Designing a minibinder against a glutaredoxin domain-containing protein

The target was a glutaredoxin domain-containing protein from a eukaryote, and the binder was a 93-residue minibinder.

Target sequence: MSTFFRRLFYTTTPAMSEAAKQKAQKLIDENAVMVFSKSYCPYCTATKTKLKGMGAKYNVLELDQIDDGSAIQDALEKITGQRSVPNIFIGQKHIGGNSDFQALDNSESLIKAAGAL

Starting binder, the first baseline: DLYEELEELKEELEEIEDDVEILRKVKEFIERVHGASDGEDEKKFDVIFELFDFLRERIINPEEIRRWKSSFPKYGPKETIEELDKVIEKLEQ

Here is the predicted structure of the unmutated complex.
């Protein structure tokens, strides 16, 4: 017997995909600094630690802790070309992941211009 | 692209009923991702954890997956591969 019950394969509907895209875009639009994150991810932690150390105002969505997290991650890939977390936005501009954020020479200037410092 | 490879694996695993064969393919995939030179650790980490979530929901006992998710950030893929070998050996008995 299999390890657990097999399920029917599920597919994302167009309505679910559009709702996730609207949710992701709303969070990007409404926040000067927005981080799409997973709570267990050390690279996400590194991003949050740098933002906190700078005293930046930022918002976080922990995709692993919500039911539509995978759909939002799919939507972010369609919006930006990046599926991986952290997925970071400053002033509605896509910064990239933790390595991109850590490599920015002007991160304080960008965050200040966005109104989060 | 590791995400495309992950989607291909998920489709393949849906067709396999033998738990040992499933675990061997999972092990091979983790080894492939660990050895990949397309170098974003963030992508490799995320791809592995998406695989864990897929397995937990459809194929493998949630307690096994919870243990792997707890250990992987600390010890990397080698410890998960060793645990997979132990589970495969136990199931073959």
């Amino acid at each position: 017997m299999s390890t657990f019950f097999r399920r029917l394969f599920y597919t994302t509907t167009p309505a679910m995909s559009e709702a996730a895209k609207q949710k992701a875009q709303k969070l990007i639009d409404e926040n000067a600094v927005m981080v799409f994150s997973k709570s267990y991810c050390p690279y996400c932690t590194a991003t949050k630690t740098k933002l906190k150390g700078m005293g930046a105002k930022y918002n976080v969505l922990e995709l692993d802790q919500i039911d539509d997290g995978s759909a939002i991650q799919d939507a972010l890939e369609k919006i930006t070309g990046q599926r991986s977390v952290p997925n970071i936005f400053i002033g509605q501009k896509h910064i990239g992941g933790n390595s991109d954020f850590q490599a920015l020479d002007n991160s304080e200037s960008l965050i200040k211009a966005a109104g989060a410092l | 692209d590791l995400y495309e490879e992950l989607e291909e694996l998920k489709e393949e695993l849906e067709e396999i009923e033998d738990d040992v064969e499933i675990l061997r393919k999972v092990k091979e995939f983790i080894e492939r991702v660990h050895g990949a030179s397309d170098g974003e650790d963030e992508k490799k980490f995320d791809v592995i954890f998406e695989l864990f979530d897929f397995l937990r929901e459809r194929i493998i006992n949630p307690e096994e997956i919870r243990r792997w998710k707890s250990s992987f950030p600390k010890y990397g893929p080698k410890e998960t591969i060793e645990e997979l070998d132990k589970v495969i050996e136990k199931l073959e008995q």

Every structure and every binding outcome in these notes was computed, not measured in a laboratory.

1. The first mutant carried one change, E57F, in a binder loop. It swapped a negative side chain for a large aromatic one. No contacts could be assigned to Glu57, because the baseline had no reliably predicted placement on the target. The E57F variant — no gain, no loss, by prediction. The baseline stayed as it was. Phe57 had no dependable placement either, so the contacts could not say why the change made no difference.

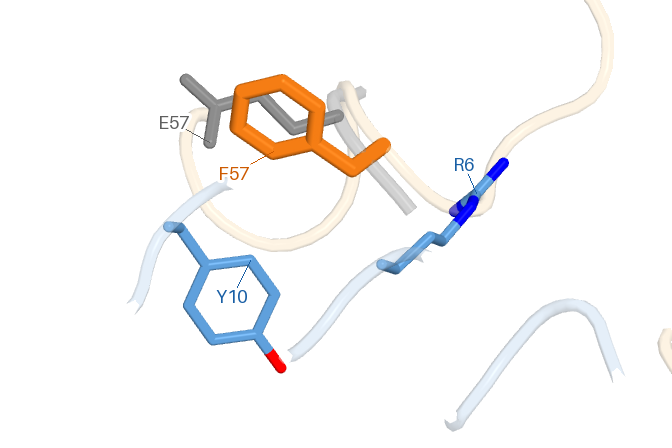
Close-up of E57F, with the old side chain gray, the new one orange and target residues Arg6 and Tyr10 blue. The close-ups each come from a single predicted structure, whose polar contacts are dashed; the description keeps to bonds found in a majority of the models.

2. The next mutant combined L13F in binder helix 1 with D46W and E50Q in helix 3. The old residues were leucine, aspartate and glutamate, and none had a contact that could be trusted. If I had to sum up L13F, D46W and E50Q in a word, it would be worse, as predicted. The baseline was kept. The new pose was no more certain. Two of the changes removed negative charge from helix 3, which may have mattered on a target with exposed lysine and arginine, but the three changes were not separated.

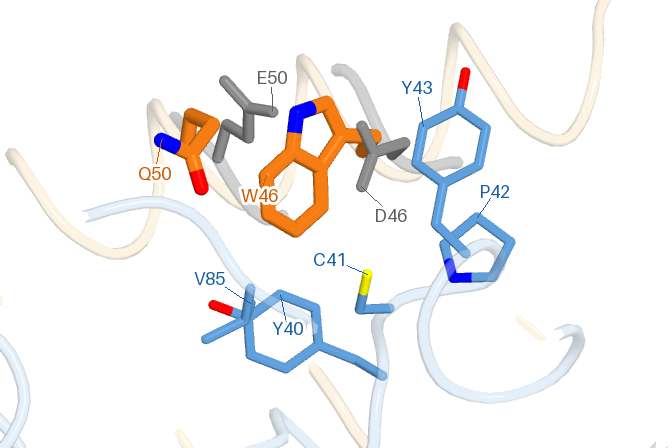
Close-up of D46W and E50Q, with the old binder laid onto the new pose and target residues Tyr40, Tyr43 and Val85 among those drawn.

3. This mutant made four changes to the binder: E17F in a loop, E50K and L55A in helix 3, and K69N in helix 4. Again, the baseline offered no reliable contacts for the old residues. Together, the changes were expected to weaken binding, so they were dropped. No confident interface appeared. E50K reversed a charge and L55A trimmed a greasy side chain; either could have hurt, but the bundle hides which did.

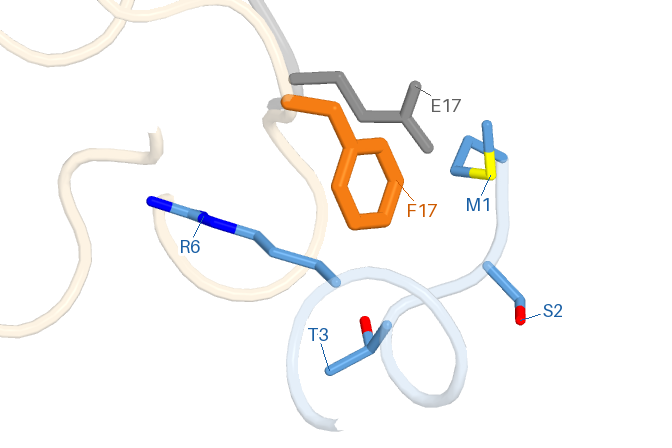
Close-up of E17F, with the old binder laid onto the new pose and target residues Met1, Ser2, Thr3 and Arg6 drawn.

4. Here I22Q in binder helix 2 joined D46W and E50S in helix 3. Ile22 was a greasy residue and Asp46 and Glu50 were acidic, all three without a settled partner on the target. With I22Q, D46W and E50S introduced, the predicted affinity of the binder for the target fell. The baseline did not move. The placement remained unclear, so no contact explained the drop. As in the second mutant, tryptophan at 46 came with the loss of the acid at 50, and the two effects cannot be told apart.

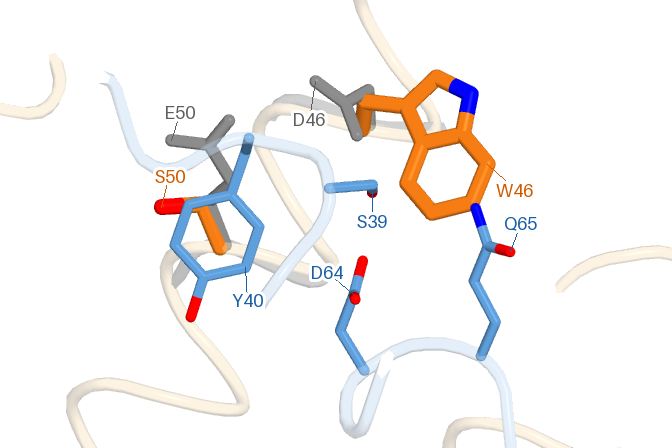
Close-up of D46W and E50S, with the old binder laid onto the new pose and target residues Ser39, Tyr40, Asp64 and Gln65 drawn.

5. Three changes fell close together in binder helix 3: E42Q, K43Y and D46E. E42Q removed a charge, K43Y replaced a positive side chain with an aromatic one, and D46E lengthened an acid. None of the old residues had a dependable contact. The three changes were predicted to leave the binder a weaker binder, and the baseline stood. With no trustworthy pose before or after, the cause stayed open.

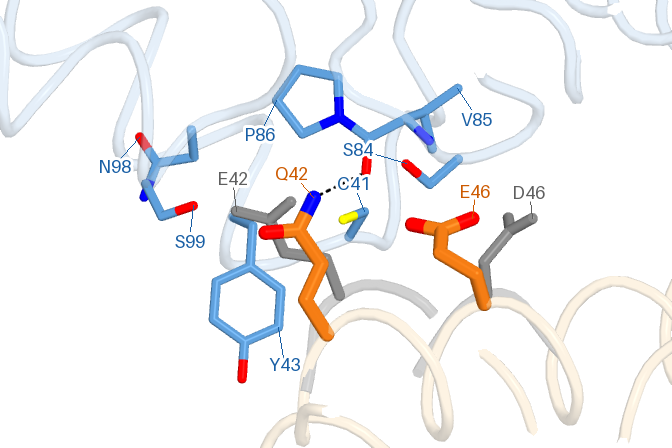
Close-up of E42Q and D46E, with target residues Tyr43, Val85, Asn98 and Ser99 among those drawn.

6. This mutant changed D46N and R56Q in binder helix 3, E57L in the neighboring loop, and K69H in helix 4. The old residues still had no reliable contacts. The D46N, R56Q, E57L and K69H variant — a keeper, predicted to bind the target better. It became the new baseline, and now the pose was confident. Asn46 packed against the target's Ser84 and Val85, and its side chain hydrogen-bonded to the backbone of Val85. His69 packed on the target's Tyr40, while Gln56 and Leu57 made only faint contact with Arg6 and Leu8. A neutral, polar asparagine probably suited the exposed backbone at Val85, though the gain belongs to the four changes jointly.

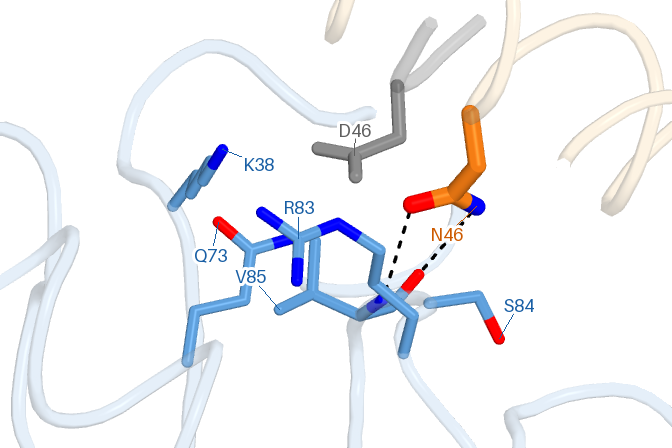
Close-up of D46N, with target residues Lys38, Gln73, Arg83, Ser84 and Val85 drawn.

7. I59Y was tested alone, in a binder loop. Ile59 packed on the target's Phe5 and shared a backbone-to-backbone hydrogen bond with Arg6. If I had to sum up I59Y in a word, it would be neutral, by prediction. The baseline was unchanged. Tyr59 still packed on Phe5 but lost the backbone bond to Arg6. Both side chains can offer a nonpolar surface to a phenylalanine, which may be why little changed.

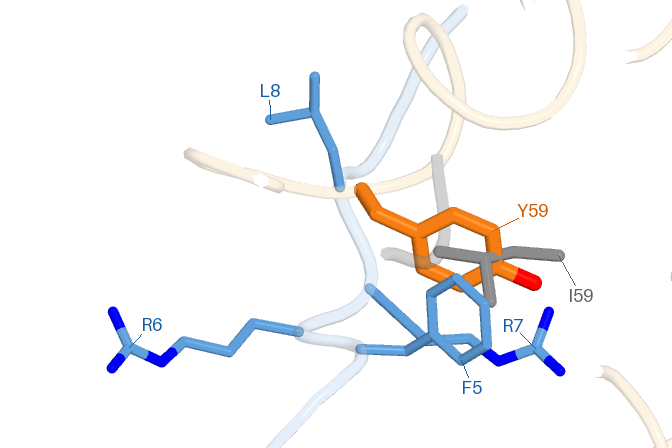
Close-up of I59Y, with target residues Phe5, Arg6, Arg7 and Leu8 drawn.

8. Four changes came together: D19K in binder helix 2, N46S and F49W in helix 3, and I60L in a loop. Asp19 packed on the target's Phe5, Asn46 held Ser84 and the Val85 backbone, Phe49 packed on Tyr40, and Ile60 packed on Phe4 and Phe5. The set was expected to weaken binding severely, and it was discarded. The confident pose was lost, and with it every one of these contacts. Serine is shorter than asparagine and may not have replaced its hydrogen bond, but no single change can be blamed.

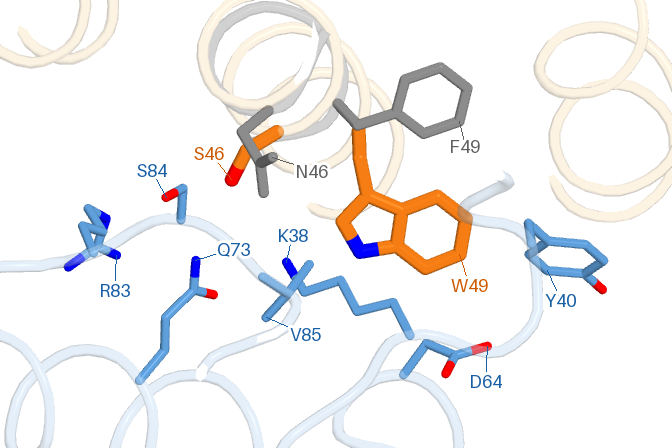
Close-up of N46S and F49W, with target residues Lys38, Tyr40, Ser84 and Val85 among those drawn.

9. F49D was a single change in binder helix 3, where Phe49 packed on the target's Tyr40. With F49D introduced, the predicted affinity of the binder for the target rose, and the mutant became the baseline. Asp49 formed a salt bridge with the target's Lys38, and it hydrogen-bonded to Tyr40 while still packing on it. Phe45 of the binder now packed on Tyr40 too. On the other side, Glu50 lost a salt bridge with the target's Arg83. The likely reason for the gain is charge: an acid can pair with Lys38, and phenylalanine cannot.

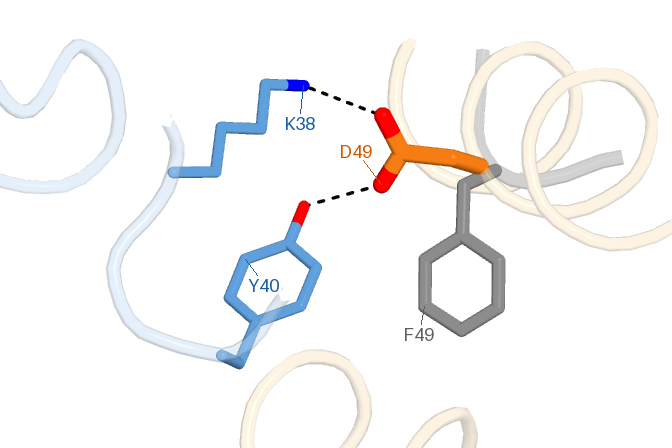
Close-up of F49D, with target residues Lys38 and Tyr40 drawn.

10. This mutant joined E14M in binder helix 1, E17D in a loop and E50D in helix 3. Glu14 lightly touched the target's Arg7, Glu17 hydrogen-bonded to Arg7 through its own backbone, and Glu50 had no steady contact. The three changes were predicted to leave the binder a stronger binder, and they were carried forward. Met14 packed on the target's Phe9, and Asp50 formed a salt bridge with Arg83, while Asp17 lost the bond to Arg7. A greasy side chain against Phe9 and an acid against Arg83 are both sensible pairings, but their shares of the gain are unknown.

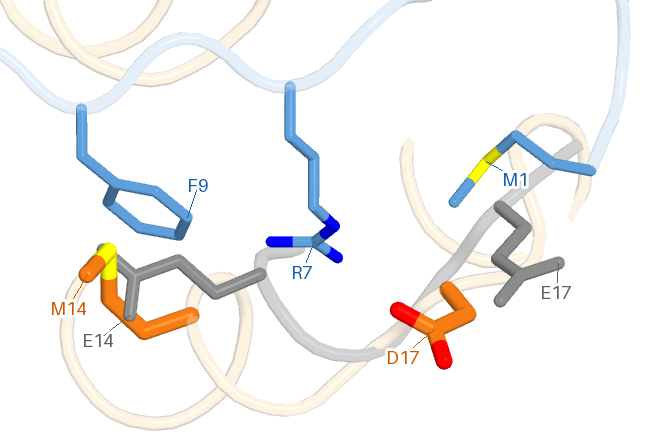
Close-up of E14M and E17D, with target residues Met1, Arg7 and Phe9 drawn.

11. The changes here were Y3W in binder helix 1, I60L in a loop and P73G in helix 4. Tyr3 lightly touched the target's Ser84, Ile60 packed on Phe5, and Pro73 packed on Tyr40. The Y3W, I60L and P73G variant — a keeper, predicted to bind the target better. It became the baseline. Trp3 brushed Arg83 and Ser84, Leu60 packed on Phe4 instead of Phe5, and Gly73 kept only a light touch on Tyr40. Asp50 now also packed on Arg83, while Asp19 lost its packing on the target's Ser2. These mixed shifts do not clearly explain the gain.

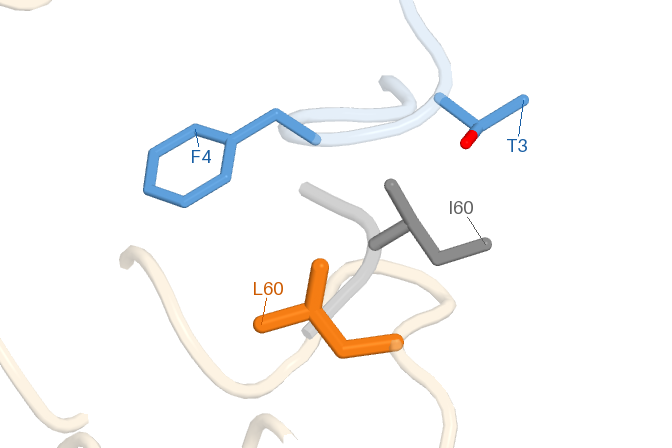
Close-up of I60L, with the old binder laid onto the new pose and target residues Thr3 and Phe4 drawn.

12. E15L in binder helix 1, E42D in helix 3 and R58Y in a loop were made together. Glu15 and Arg58 had only slight contacts, with the target's Arg7 and with Arg6 and Arg7. Glu42 did far more: it packed on Tyr43 and Asn98, and its side chain hydrogen-bonded to Ser99 and to the backbone of Asn98 and Ser99. If I had to sum up E15L, E42D and R58Y in a word, it would be worse, and by a wide predicted margin. The baseline was retained. Asp42 kept only its packing on Tyr43, and Leu60 lost Phe4. Aspartate has the same charge as glutamate but is shorter, so reach may have been the problem.

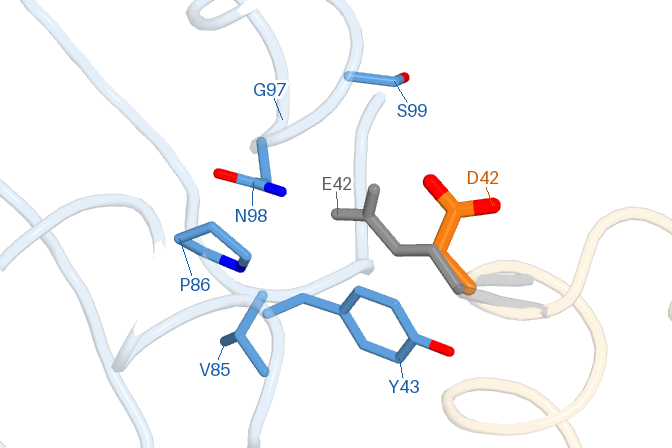
Close-up of E42D, with target residues Tyr43, Val85, Asn98 and Ser99 among those drawn.

13. S70R was a single change in binder helix 4, at a serine with no steady contact. It was expected to leave binding as it was, and the baseline was not replaced. Arg70 only grazed the target's Tyr40. The pose shifted, with Arg58 gaining packing on Phe4 as Leu60 lost it. That exchange may have evened out.

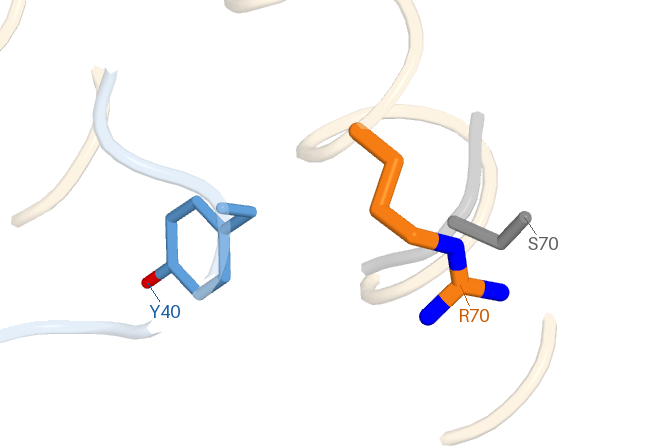
Close-up of S70R, with the old binder laid onto the new pose and target residue Tyr40 drawn.

14. This mutant held E42T and D49E in binder helix 3, W68Y in helix 4 and V87W in helix 5. Glu42 had its hydrogen bonds around Asn98 and Ser99, Asp49 its salt bridge with Lys38 and its contacts with Tyr40, and Trp68 and Val87 both packed on the target's Phe4. With E42T, D49E, W68Y and V87W introduced, the predicted affinity of the binder for the target fell sharply. The baseline was kept. The model no longer gave a reliable pose. Threonine is shorter than glutamate and uncharged, so it may not have replaced Glu42's bonds, but the other three changes share the doubt.

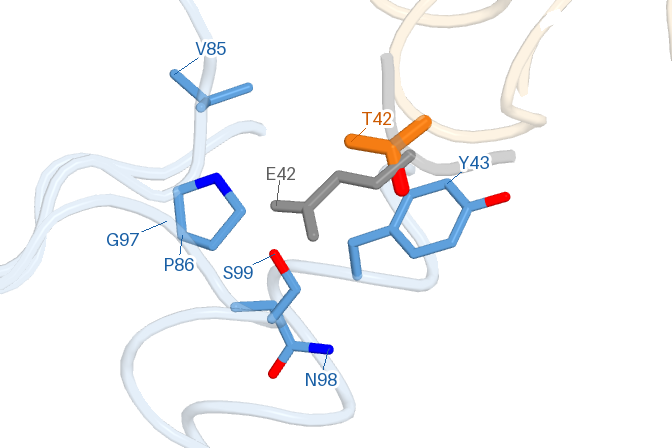
Close-up of E42T, with target residues Tyr43, Val85, Asn98 and Ser99 among those drawn.

15. L23I in binder helix 2 was paired with N46H in helix 3. Leu23 packed on the target's Phe4, and Asn46 packed on Ser84 and Val85 and hydrogen-bonded to the Val85 backbone. The pair was predicted to leave the binder a much weaker binder, and the baseline stayed. Ile23 had no steady contact. His46 still packed on Ser84 but lost the bond to Val85, and Glu42 lost its bonds to the backbone of Asn98 and Ser99. Losing so many polar contacts probably hurt, though the two changes were not tested apart.

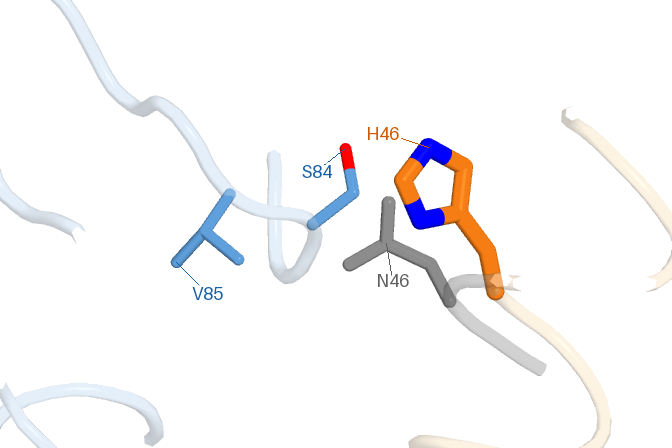
Close-up of N46H, with target residues Ser84 and Val85 drawn.

16. L55V in binder helix 3 came with R58G in a loop. Leu55 had no steady contact, and Arg58 lightly touched the target's Arg6 and Arg7. The L55V and R58G variant — a keeper, predicted to bind the target better. It became the baseline. The pose shifted: Val55 and Phe54 packed on the target's Phe9, and Ile22 packed on Arg7, while Leu60 lost Phe4. Gly58 touched nothing steadily. Removing a positive charge near two arginines may have helped, as may the nonpolar packing on Phe9; the pair does not say which.

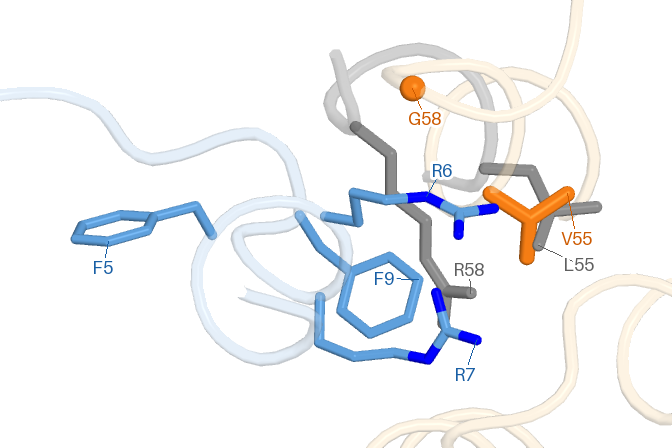
Close-up of L55V and R58G, with target residues Phe5, Arg6, Arg7 and Phe9 drawn.

17. R24E was a single change in binder helix 2, reversing the charge of a residue with no steady contact. If I had to sum up R24E in a word, it would be worse, as predicted, and the baseline remained. Glu24 touched nothing either. The pose shifted and Trp3 gained packing on the target's Arg83, so the contacts do not explain the loss.

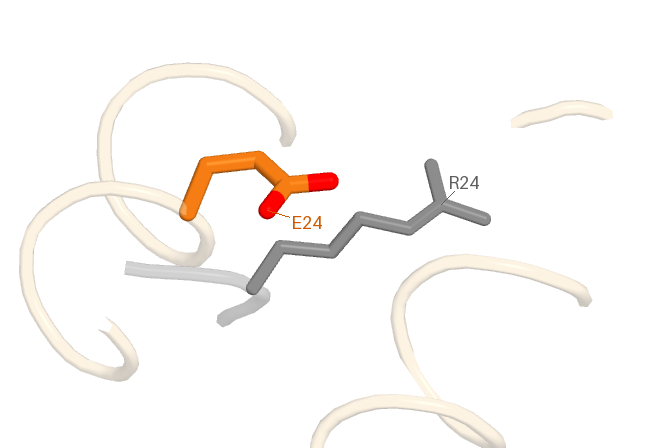
Close-up of R24E, with no target residue close enough to be drawn.

18. A36D in a binder loop was combined with D41P and D53Q in helix 3. Ala36 had no steady contact, Asp41 touched the target's Tyr43 lightly, and Asp53 formed a salt bridge with Lys38. The three changes were expected to weaken binding, and they were not adopted. Gln53 only grazed Lys38, Pro41 still touched Tyr43, and Phe54 lost Phe9, although Trp3 gained packing on Arg83. Glutamine is uncharged and cannot form the salt bridge, which is a likely part of the loss.

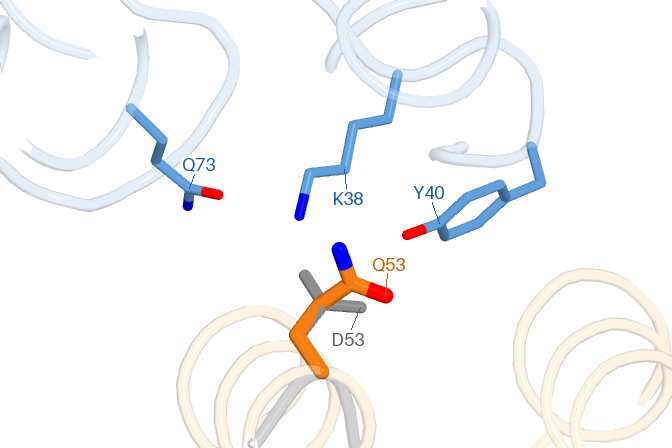
Close-up of D53Q, with target residues Lys38, Tyr40 and Gln73 drawn.

The best design overall was therefore the baseline set by L55V and R58G, predicted to bind far better than the starting binder.

Final binder: DLWEELEELKEELMEIDDDVEILRKVKEFIERVHGASDGEDEKKFNVIDDLFDFVQLGILNPEEIRRWHSSFGKYGPKETIEELDKVIEKLEQ

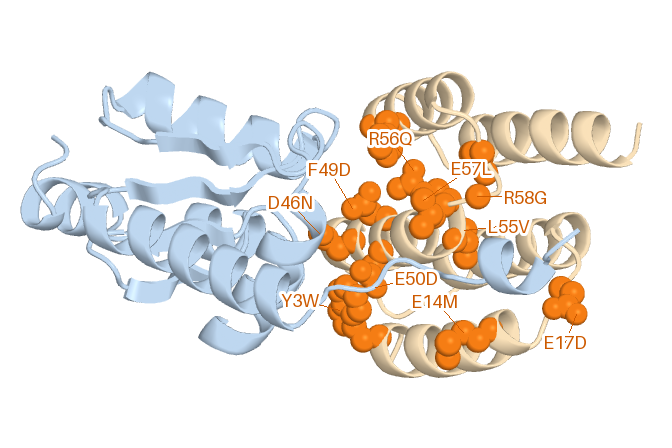
The whole final complex, with the target pale blue, the binder pale orange and the side chains that differ from the start shown as orange spheres.

What does this target want from a binder? The predictions favor a helix 3 that carries most of the interface. Acids suit its positive patches: Asp49 and Asp53 pair with the target's Lys38, and Asp50 with Arg83. Only F49D was tested alone; the support for Asp50 and Asp53 comes from bundles. Position 42 favors glutamate, which reaches Asn98 and Ser99; glutamine, aspartate and threonine all appeared in weaker mutants, always with other changes. Position 46 favors asparagine, which bonds to the Val85 backbone; tryptophan, glutamate, serine and histidine fared worse, again in company.

Around these polar contacts, the predictions favor nonpolar side chains. Phe45, Phe72 and His69 pack on Tyr40, and Met14, Phe54 and Val55 pack on Phe9. In helix 2, Asp19 pairs with Arg7 and Ile22 packs on it. What to avoid is placing positive charge near Arg7, Lys38 or Arg83; Lys10 still sits close to Arg83 in the final design and is a reasonable place to look next. It also seems unwise to disturb Glu42 or Asn46, or to assume that a residue without contacts is free to change, as R24E showed.